# Antibody Fv designs against a Sutterellaceae transcriptional regulator

The target was a transcriptional regulator from Sutterellaceae, possibly a single domain of it.

Target sequence: MKLAEFFELTGSPSKKALADFLGVPASNISNWIRNERPIPSRHCAKIEQFTKGAVKMEELRPDFPWDDAKRVIADRISSV

Starting Fv, with heavy (HC) and light (LC) chains each numbered sequentially: VH: QVQLVQSGAEVKKPGASVKVSCKASGYSITLYWTGWFRQAPGQGLEWIGDIWAGDGETNYNEIFKGKATMTADTSTNTAYMELSSLRSEDTAVYYCSRLWFGGVFDYWGQGTLVTVSS VL: DIQMTQRPDSLSASVGDRVTMSCKSSQSLLHSKFGKNLLTWYQQKPGQPPKLLIYWASTLESGVPDRFSGSGSGTDFTFTISSLQPEDIATYYCQNALTRPTTFGQGTKVEIK

The two are predicted to dock like this:
Amino acid sequence: MKLAEFFELTGSPSKKALADFLGVPASNISNWIRNERPIPSRHCAKIEQFTKGAVKMEELRPDFPWDDAKRVIADRISSV
Amino acid sequence: QVQLVQSGAEVKKPGASVKVSCKASGYSITLYWTGWFRQAPGQGLEWIGDIWAGDGETNYNEIFKGKATMTADTSTNTAYMELSSLRSEDTAVYYCSRLWFGGVFDYWGQGTLVTVSS
Amino acid sequence: DIQMTQRPDSLSASVGDRVTMSCKSSQSLLHSKFGKNLLTWYQQKPGQPPKLLIYWASTLESGVPDRFSGSGSGTDFTFTISSLQPEDIATYYCQNALTRPTTFGQGTKVEIK
Repeated sequence: MKLAEFFELTGSPSKKALADFLGVPASNISNWIRNERPIPSRHCAKIEQFTKGAVKMEELRPDFPWDDAKRVIADRISSV
Repeated sequence: QVQLVQSGAEVKKPGASVKVSCKASGYSITLYWTGWFRQAPGQGLEWIGDIWAGDGETNYNEIFKGKATMTADTSTNTAYMELSSLRSEDTAVYYCSRLWFGGVFDYWGQGTLVTVSS
Repeated sequence: DIQMTQRPDSLSASVGDRVTMSCKSSQSLLHSKFGKNLLTWYQQKPGQPPKLLIYWASTLESGVPDRFSGSGSGTDFTFTISSLQPEDIATYYCQNALTRPTTFGQGTKVEIK
């Protein structure tokens, strides 16, 4: 789901809680939601972690080559 | 391991107050809402309210406003619920639970029996 | 407030039987933007707290056996145990997860014959 939709769910954390988790000002969360602009890629995995998978990093930054990064990581794990 | 451990059973007289504690381990209560529930003997579950320990924001079920007060102590990772002006119909098991999101409560305390007897 | 009604109040079945029960909400539980029905199913055994089984009407919680399933949409929901086991003796609750106050059905008690 989109990050804005996550905060509309019953019992979702406050925007301030996400901001504190990321180490950014709360206004950054509001700006990302209001503008639907690309969120810095360095935050995307932490946002997915914070939302327990409800918001996917691929949805936050669809322009980032997540599939390539996942393939490299998978190859490292399978080579043991 | 996520775990919620509640304070022990209480026996109270009508008109008294009780404060139930809910100590979380395996996560910070500042990252999730904590919900409180009542279950009278042989009955279903009632939502009392929930609290965001990070800033103390609360949501109360209308029927518990003025009856229940929720607080939290982030230094001990513990949520509290106080019931005032106890009556015999307040006899129930009281639960705390972690609200995941979208109204889903994924981990629950063991329950605290509060008995109000004349 | 959204009222939740479960049927039946109780049922009795044999080990291995397929068990179904229903939950009806007074209003749709569909979250329009998320596209999911925010209905949750819990199991509660005597003397124990509720245990999360299914969320978003049909999503199985991690570690829950796949004999448990949920279906339905809008206002009408069904919970199924495909093959009843002795450890499934419990009361099952549905929950409105869409709105505050979050509300529960009165429960369906499942017993073994």

All structures and binding outcomes described here came from computation, and none was measured.

## HC Leu31Pro + HC Gly102Ile

The first design changed HC Leu31 in CDR-H1 and HC Gly102 in CDR-H3. Neither had assignable contacts, because the starting Fv could not be placed reliably on the target. The prediction for the pair: a worse binder. The placement remained uncertain, so no contacts explained the decline, and the starting Fv stayed the working design.

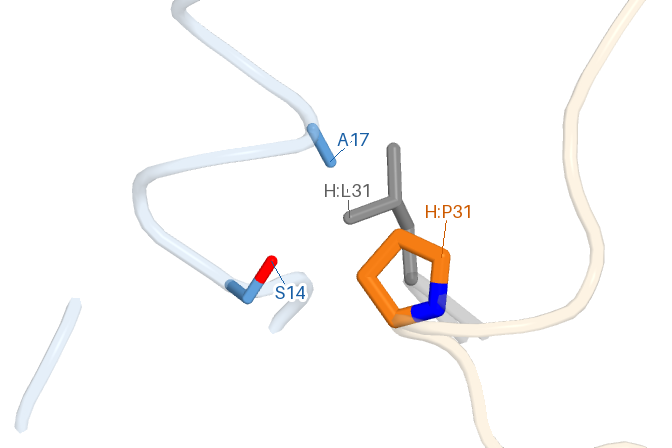
HC Leu31Pro near target Ser14 and Ala17, with the old binder laid onto the new pose, the old side chain in gray, the new one in orange and target residues in blue. These views use one predicted model apiece and draw its polar contacts as dashes; the text follows the consensus of the predictions, so the two can differ.

## HC Leu31Asn

HC Leu31, still without known partners, was changed to the similarly sized but polar asparagine. The model indicated that this strengthened the interface. A defined pose emerged in which HC Asn31 lay against target Ser14 and Ala17, hydrogen bonding to Ser14 both between backbones and through a side chain. An amide probably suited this partly polar patch better than a hydrocarbon. This became the working design.

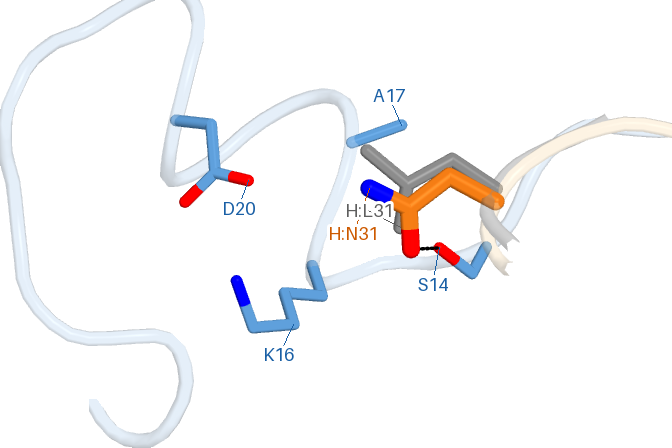
HC Leu31Asn with target Ser14, Lys16, Ala17 and Asp20, the old binder superimposed on the new pose.

## HC Gly102Tyr + HC Val104Met

In CDR-H3, HC Gly102 only grazed target Thr10, and HC Val104 had no consistent partner. With both changed, affinity was expected to increase. HC Tyr102 rested on target Leu9 and Thr10 and formed a backbone-to-backbone hydrogen bond with Thr10, while HC Met104 just reached target Lys52. Nearby, HC Trp100 gained contact with target Pro13, and HC Phe101 lost target Met1. The tyrosine's added surface was a plausible reason for the gain, but neither change was tested alone. Both were carried forward.

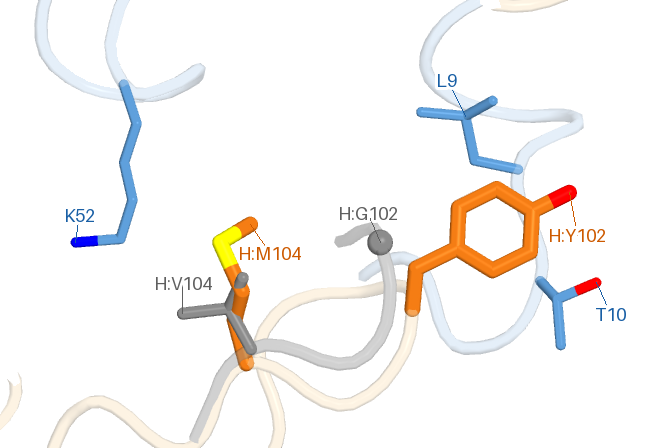
HC Gly102Tyr + HC Val104Met with target Leu9, Thr10 and Lys52.

## HC Tyr32Gly

HC Tyr32 in CDR-H1 lay against target Pro13 and Ala17, and this design replaced it with glycine. The computed result: a far worse binder. The Fv no longer had a dependable position on the target. The ring had probably supplied important packing against these small nonpolar residues, and glycine may also have loosened the loop. The working design kept the tyrosine.

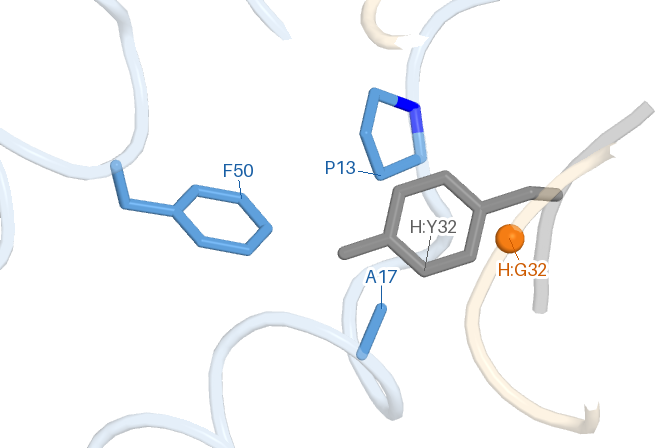
HC Tyr32Gly with target Pro13, Ala17 and Phe50.

## HC Trp100Phe

HC Trp100 in CDR-H3 sat among target Phe6, Pro13, Phe50, Thr51 and Lys52. According to the model, changing it to phenylalanine strengthened the interface. HC Phe100 touched the same residues, so the gain involved no new partner. The smaller, wholly nonpolar ring may have fitted this largely hydrophobic pocket more comfortably. The change was kept.

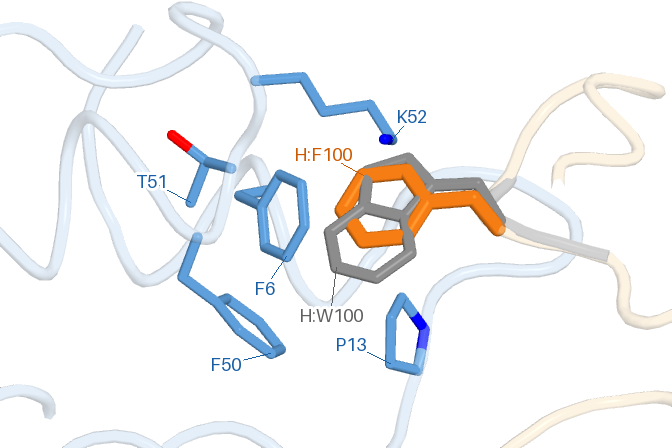
HC Trp100Phe among target Phe6, Pro13, Phe50, Thr51 and Lys52.

## HC Phe101Leu + HC Asp106Glu

Further along CDR-H3, HC Phe101 contacted target Phe6, Leu9 and Ser12, and HC Asp106 formed a salt bridge with target Lys52. With leucine and glutamate in their places, predicted affinity rose. Both new residues kept those interactions, although contacts disappeared between HC Asn31 and target Lys16, HC Tyr102 and target Leu9, and LC Trp56 and target Gly53.

The contacts therefore did not explain the gain. A less bulky hydrophobic residue or a longer reach to the lysine might have helped, but their effects could not be separated. Both changes entered the working design.

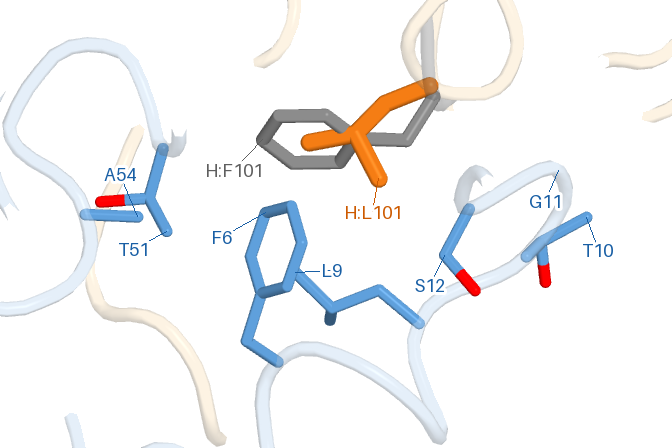
HC Phe101Leu with target Phe6, Leu9, Ser12 and their neighbors.

## LC Trp56Tyr

LC Trp56 in CDR-L2 leaned on target Lys52 and Ala54. The prediction for tyrosine there: essentially no change in binding. LC Tyr56 still lay against target Lys52 and hydrogen bonded to its backbone, but it no longer reached Ala54, and LC Tyr55 lost its own bond to that backbone. One hydrogen bond seemed to have been traded for another. The working design retained the tryptophan.

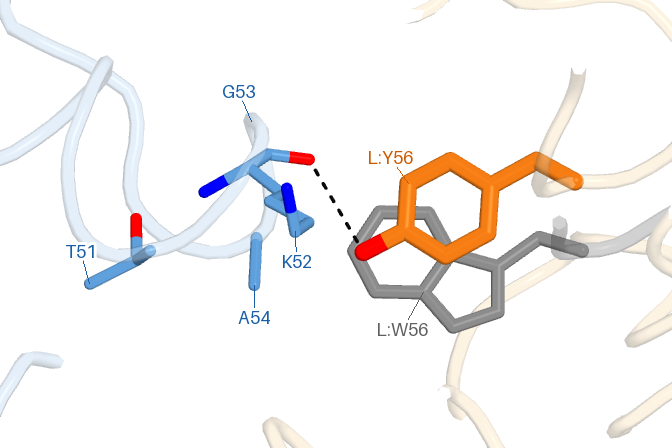
LC Trp56Tyr with target Thr51, Lys52, Gly53 and Ala54.

## HC Leu101Asn + LC Arg100Thr

HC Leu101 touched target Phe6, Leu9 and Ser12, while LC Arg100 in CDR-L3 brushed target Thr10. In the model, changing both left the interface about as strong as before. HC Asn101 gave up target Phe6, kept Leu9 and Ser12, and added a hydrogen bond to Ser12. LC Thr100 made no lasting contact. HC Asn31 regained target Lys16, and HC Tyr102 regained target Leu9. These gains may have offset the lost hydrophobic packing. Neither change was adopted.

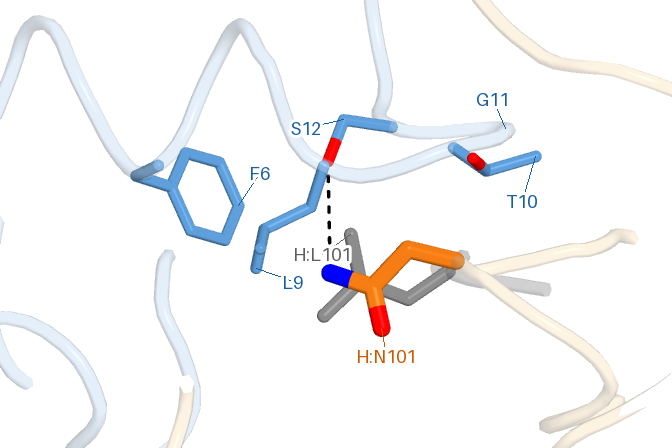
HC Leu101Asn with target Phe6 and Leu9 through Ser12.

## HC Phe100Tyr

This design added a hydroxyl to HC Phe100, in the pocket formed by target Phe6, Pro13, Phe50, Thr51 and Lys52. With that change, affinity was expected to decrease. HC Tyr100 hydrogen bonded to the backbone of target Phe50 but lost its packing against Phe50 and Thr51. LC Tyr55 lost its bond to target Lys52 and LC Trp56 left target Ala54, while HC Asn31 picked up target Lys16. Accommodating the hydroxyl probably shifted the ring, at a cost the new bond did not repay. Phenylalanine stayed.

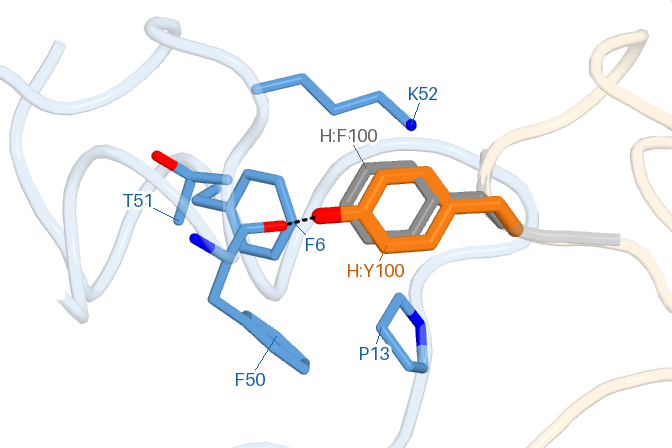
HC Phe100Tyr among target Phe6, Pro13, Phe50, Thr51 and Lys52.

## HC Tyr32Arg + HC Phe100Asn

HC Tyr32 covered target Pro13 and Ala17, and HC Phe100 filled the adjoining pocket, also touching Pro13. The computed outcome for arginine and asparagine at these sites: a far worse binder. No reliable pose remained. Losing both rings probably removed much of the nonpolar packing, though this design could not apportion the damage. It was set aside.

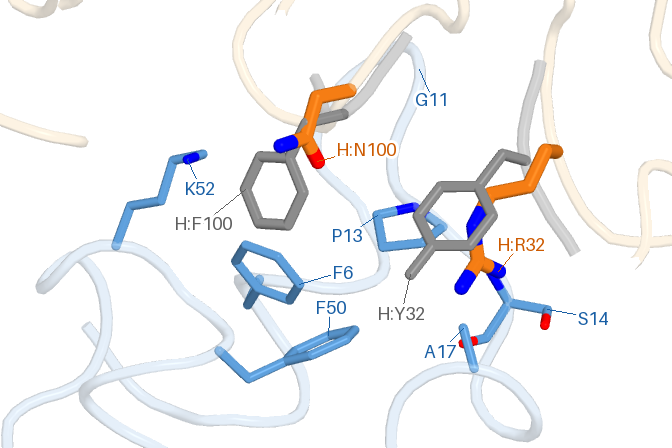
HC Tyr32Arg + HC Phe100Asn laid onto the earlier design's pose, near target Phe6, Pro13, Ala17, Phe50 and Lys52.

## HC Phe100Tyr + LC Trp56Gln

Tyrosine again replaced the pocket residue HC Phe100, this time with glutamine replacing LC Trp56, which rested on target Lys52 and Ala54. The model indicated a weakened interface. HC Tyr100 bonded to the backbone of target Phe50 but lost Phe6 and Thr51. LC Gln56 bonded to the backbone of target Lys52 without reproducing the tryptophan's packing.

Gains elsewhere included a salt bridge from LC Lys33 to target Glu5 and a backbone bond from HC Leu101 to target Gly11, while the bonds from HC Asn31 to target Asp20 and LC Tyr55 to target Lys52 were lost. New polar contacts apparently could not make up for poorer packing. Neither change was kept.

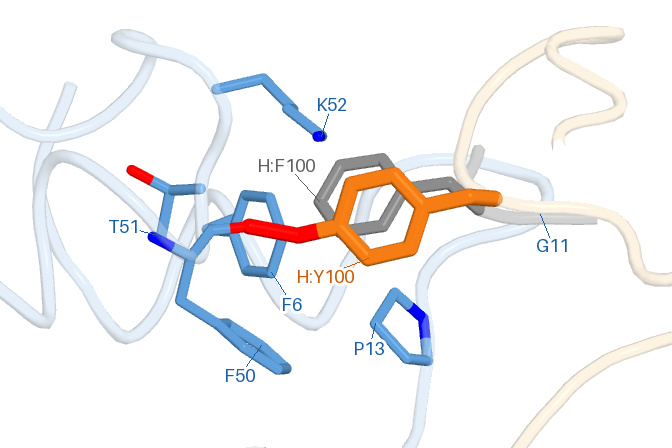
HC Phe100Tyr with target Phe6, Gly11, Pro13, Phe50, Thr51 and Lys52.

## LC His31Glu + LC Phe34Leu

In CDR-L1, LC His31 skimmed target Leu9, and LC Phe34 lay against target Met1 and Ala54. With both changed, modelled affinity increased. LC Glu31 had no persistent partner, whereas LC Leu34 kept target Met1 and Ala54 and added Leu9. LC Lys33 and HC Tyr102 also settled against target Leu9, and HC Asn31 reached target Lys16. LC Tyr55 lost its bond to target Lys52, and LC Trp56 lost target Ala54.

Better burial of target Leu9 was a likely reason for the gain, although it could not be credited to either change alone. Both joined the working design.

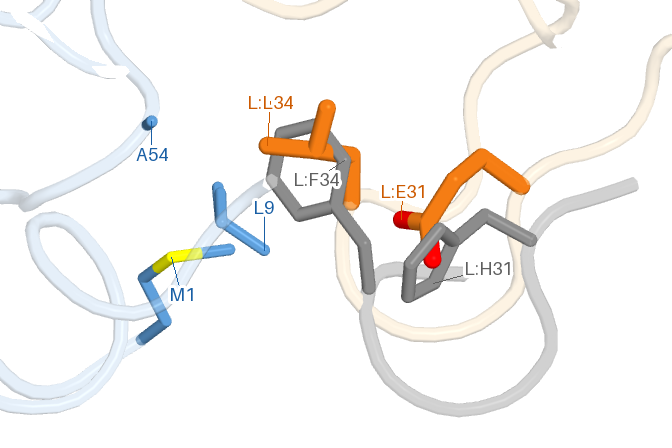
LC His31Glu + LC Phe34Leu with target Met1, Leu9 and Ala54.

## HC Asn31Gln + HC Tyr32Lys

By this stage HC Asn31 hydrogen bonded to target Ser14 and Asp20 and touched Lys16 and Ala17, while HC Tyr32 covered target Pro13 and Ala17. The prediction for glutamine and lysine in their places: a much worse binder. The Fv could not be positioned with confidence. The longer amide may have misaligned the hydrogen bonds, but loss of the ring might have been enough, as it had been with HC Tyr32Gly. The working design was unchanged.

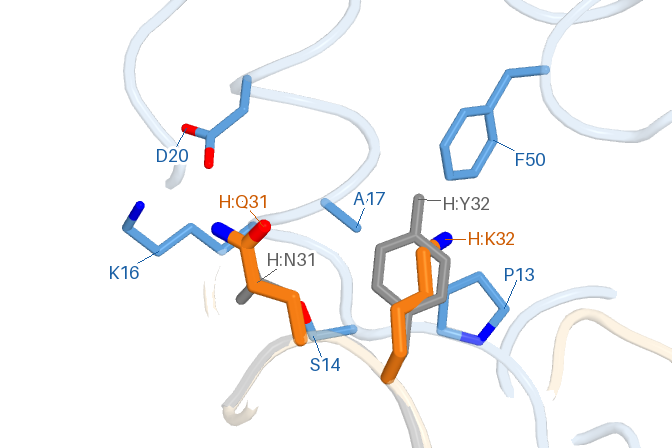
HC Asn31Gln + HC Tyr32Lys laid onto the earlier design's pose, near target Pro13, Ser14, Lys16, Ala17 and Asp20.

## HC Tyr32Ala + HC Leu99Glu

This design changed HC Tyr32, over target Pro13 and Ala17, together with HC Leu99, a CDR-H3 residue resting on target Gly11. According to the model, the pair greatly weakened the interface. HC Ala32 held no stable contact, and HC Glu99 only grazed target Gly11, although HC Trp52 gained target Pro13 and LC Trp56 regained target Ala54. Alanine was probably too short to replace the ring, and a carboxylate with no evident charge partner may have added a penalty. Both changes were dropped.

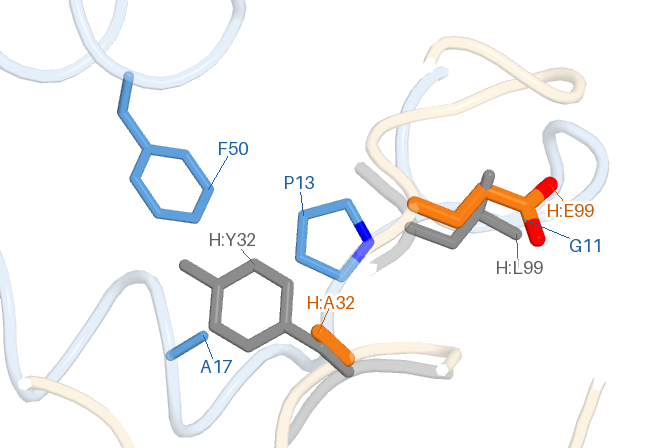
HC Tyr32Ala + HC Leu99Glu with target Gly11, Pro13, Ala17 and Phe50.

## HC Phe100Asn

HC Phe100, still surrounded by target Phe6, Pro13, Phe50, Thr51 and Lys52, was changed to asparagine on its own. Affinity was predicted to fall sharply. The model found no trustworthy pose even with HC Tyr32 present. A small polar amide presumably could neither fill the pocket nor pack well against its aromatic walls. The change was not taken forward.

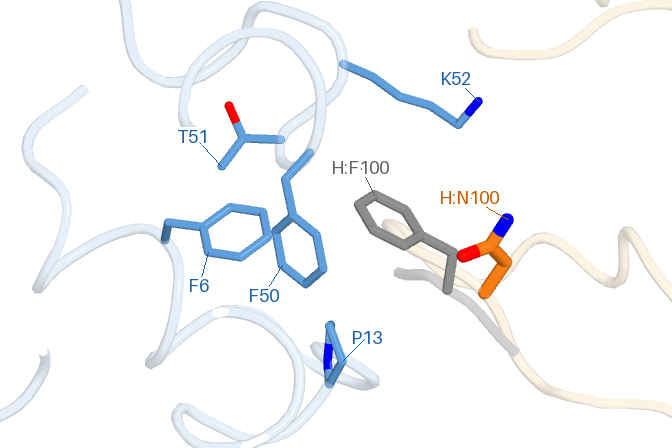
HC Phe100Asn among target Phe6, Pro13, Phe50, Thr51 and Lys52.

## HC Tyr32Ser + HC Phe100Tyr

Serine replaced HC Tyr32 over target Pro13 and Ala17, and tyrosine replaced HC Phe100 in the neighboring pocket. The computed result: a far worse binder. The binding position again became uncertain. HC Phe100Tyr alone had caused a milder decline in an earlier working design, which suggested that losing the HC Tyr32 ring added substantially to the cost. Neither change was retained.

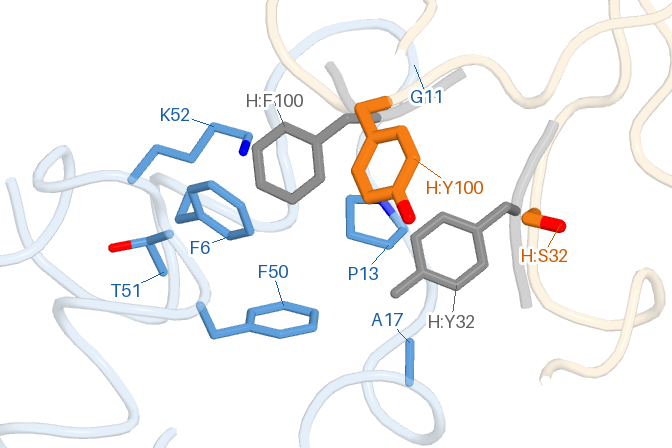
HC Tyr32Ser + HC Phe100Tyr laid onto the earlier design's pose, near target Phe6, Pro13, Ala17, Phe50 and Lys52.

## The final design

The best design overall carried HC Leu31Asn + Trp100Phe + Phe101Leu + Gly102Tyr + Val104Met + Asp106Glu and LC His31Glu + Phe34Leu. It was predicted to bind far better than the starting Fv, through a confidently modelled interface.

Final sequence: VH: QVQLVQSGAEVKKPGASVKVSCKASGYSITNYWTGWFRQAPGQGLEWIGDIWAGDGETNYNEIFKGKATMTADTSTNTAYMELSSLRSEDTAVYYCSRLFLYGMFEYWGQGTLVTVSS VL: DIQMTQRPDSLSASVGDRVTMSCKSSQSLLESKLGKNLLTWYQQKPGQPPKLLIYWASTLESGVPDRFSGSGSGTDFTFTISSLQPEDIATYYCQNALTRPTTFGQGTKVEIK

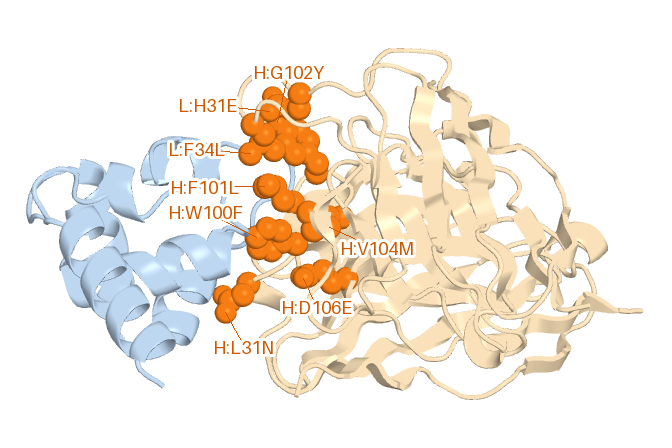
The whole final complex, with the target in pale blue, the binder in pale orange and the side chains that differ from the start as orange spheres.

## What the target wanted from a binder

The predictions most clearly favored two aromatic residues around target Pro13. At HC position 100, phenylalanine outperformed tryptophan, tyrosine and asparagine in the pocket lined by target Phe6 and Phe50. At HC position 32, every design lacking the tyrosine fared far worse, although no other aromatic residue was tried.

Around this core, they favored a short amide at HC position 31 for target Ser14 and Asp20, and packing around target Leu9 from HC Leu101, HC Tyr102 and LC Leu34. Support for those last three came only from paired changes. Target Lys52 was held by salt bridges from HC Glu106 and LC Glu61 and flanked by HC Met104, LC Tyr55 and LC Trp56. HC Trp33 and HC Leu99 covered target Gly11, and HC Trp52 lay against target Ser14. There was some latitude at LC position 56, which accepted tyrosine, and at HC position 101, which accepted asparagine within a pair.

The predictions argued against small or charged residues at HC position 32 and polar groups at HC position 100. In that pocket, they preferred a snug nonpolar ring to an extra hydrogen bond.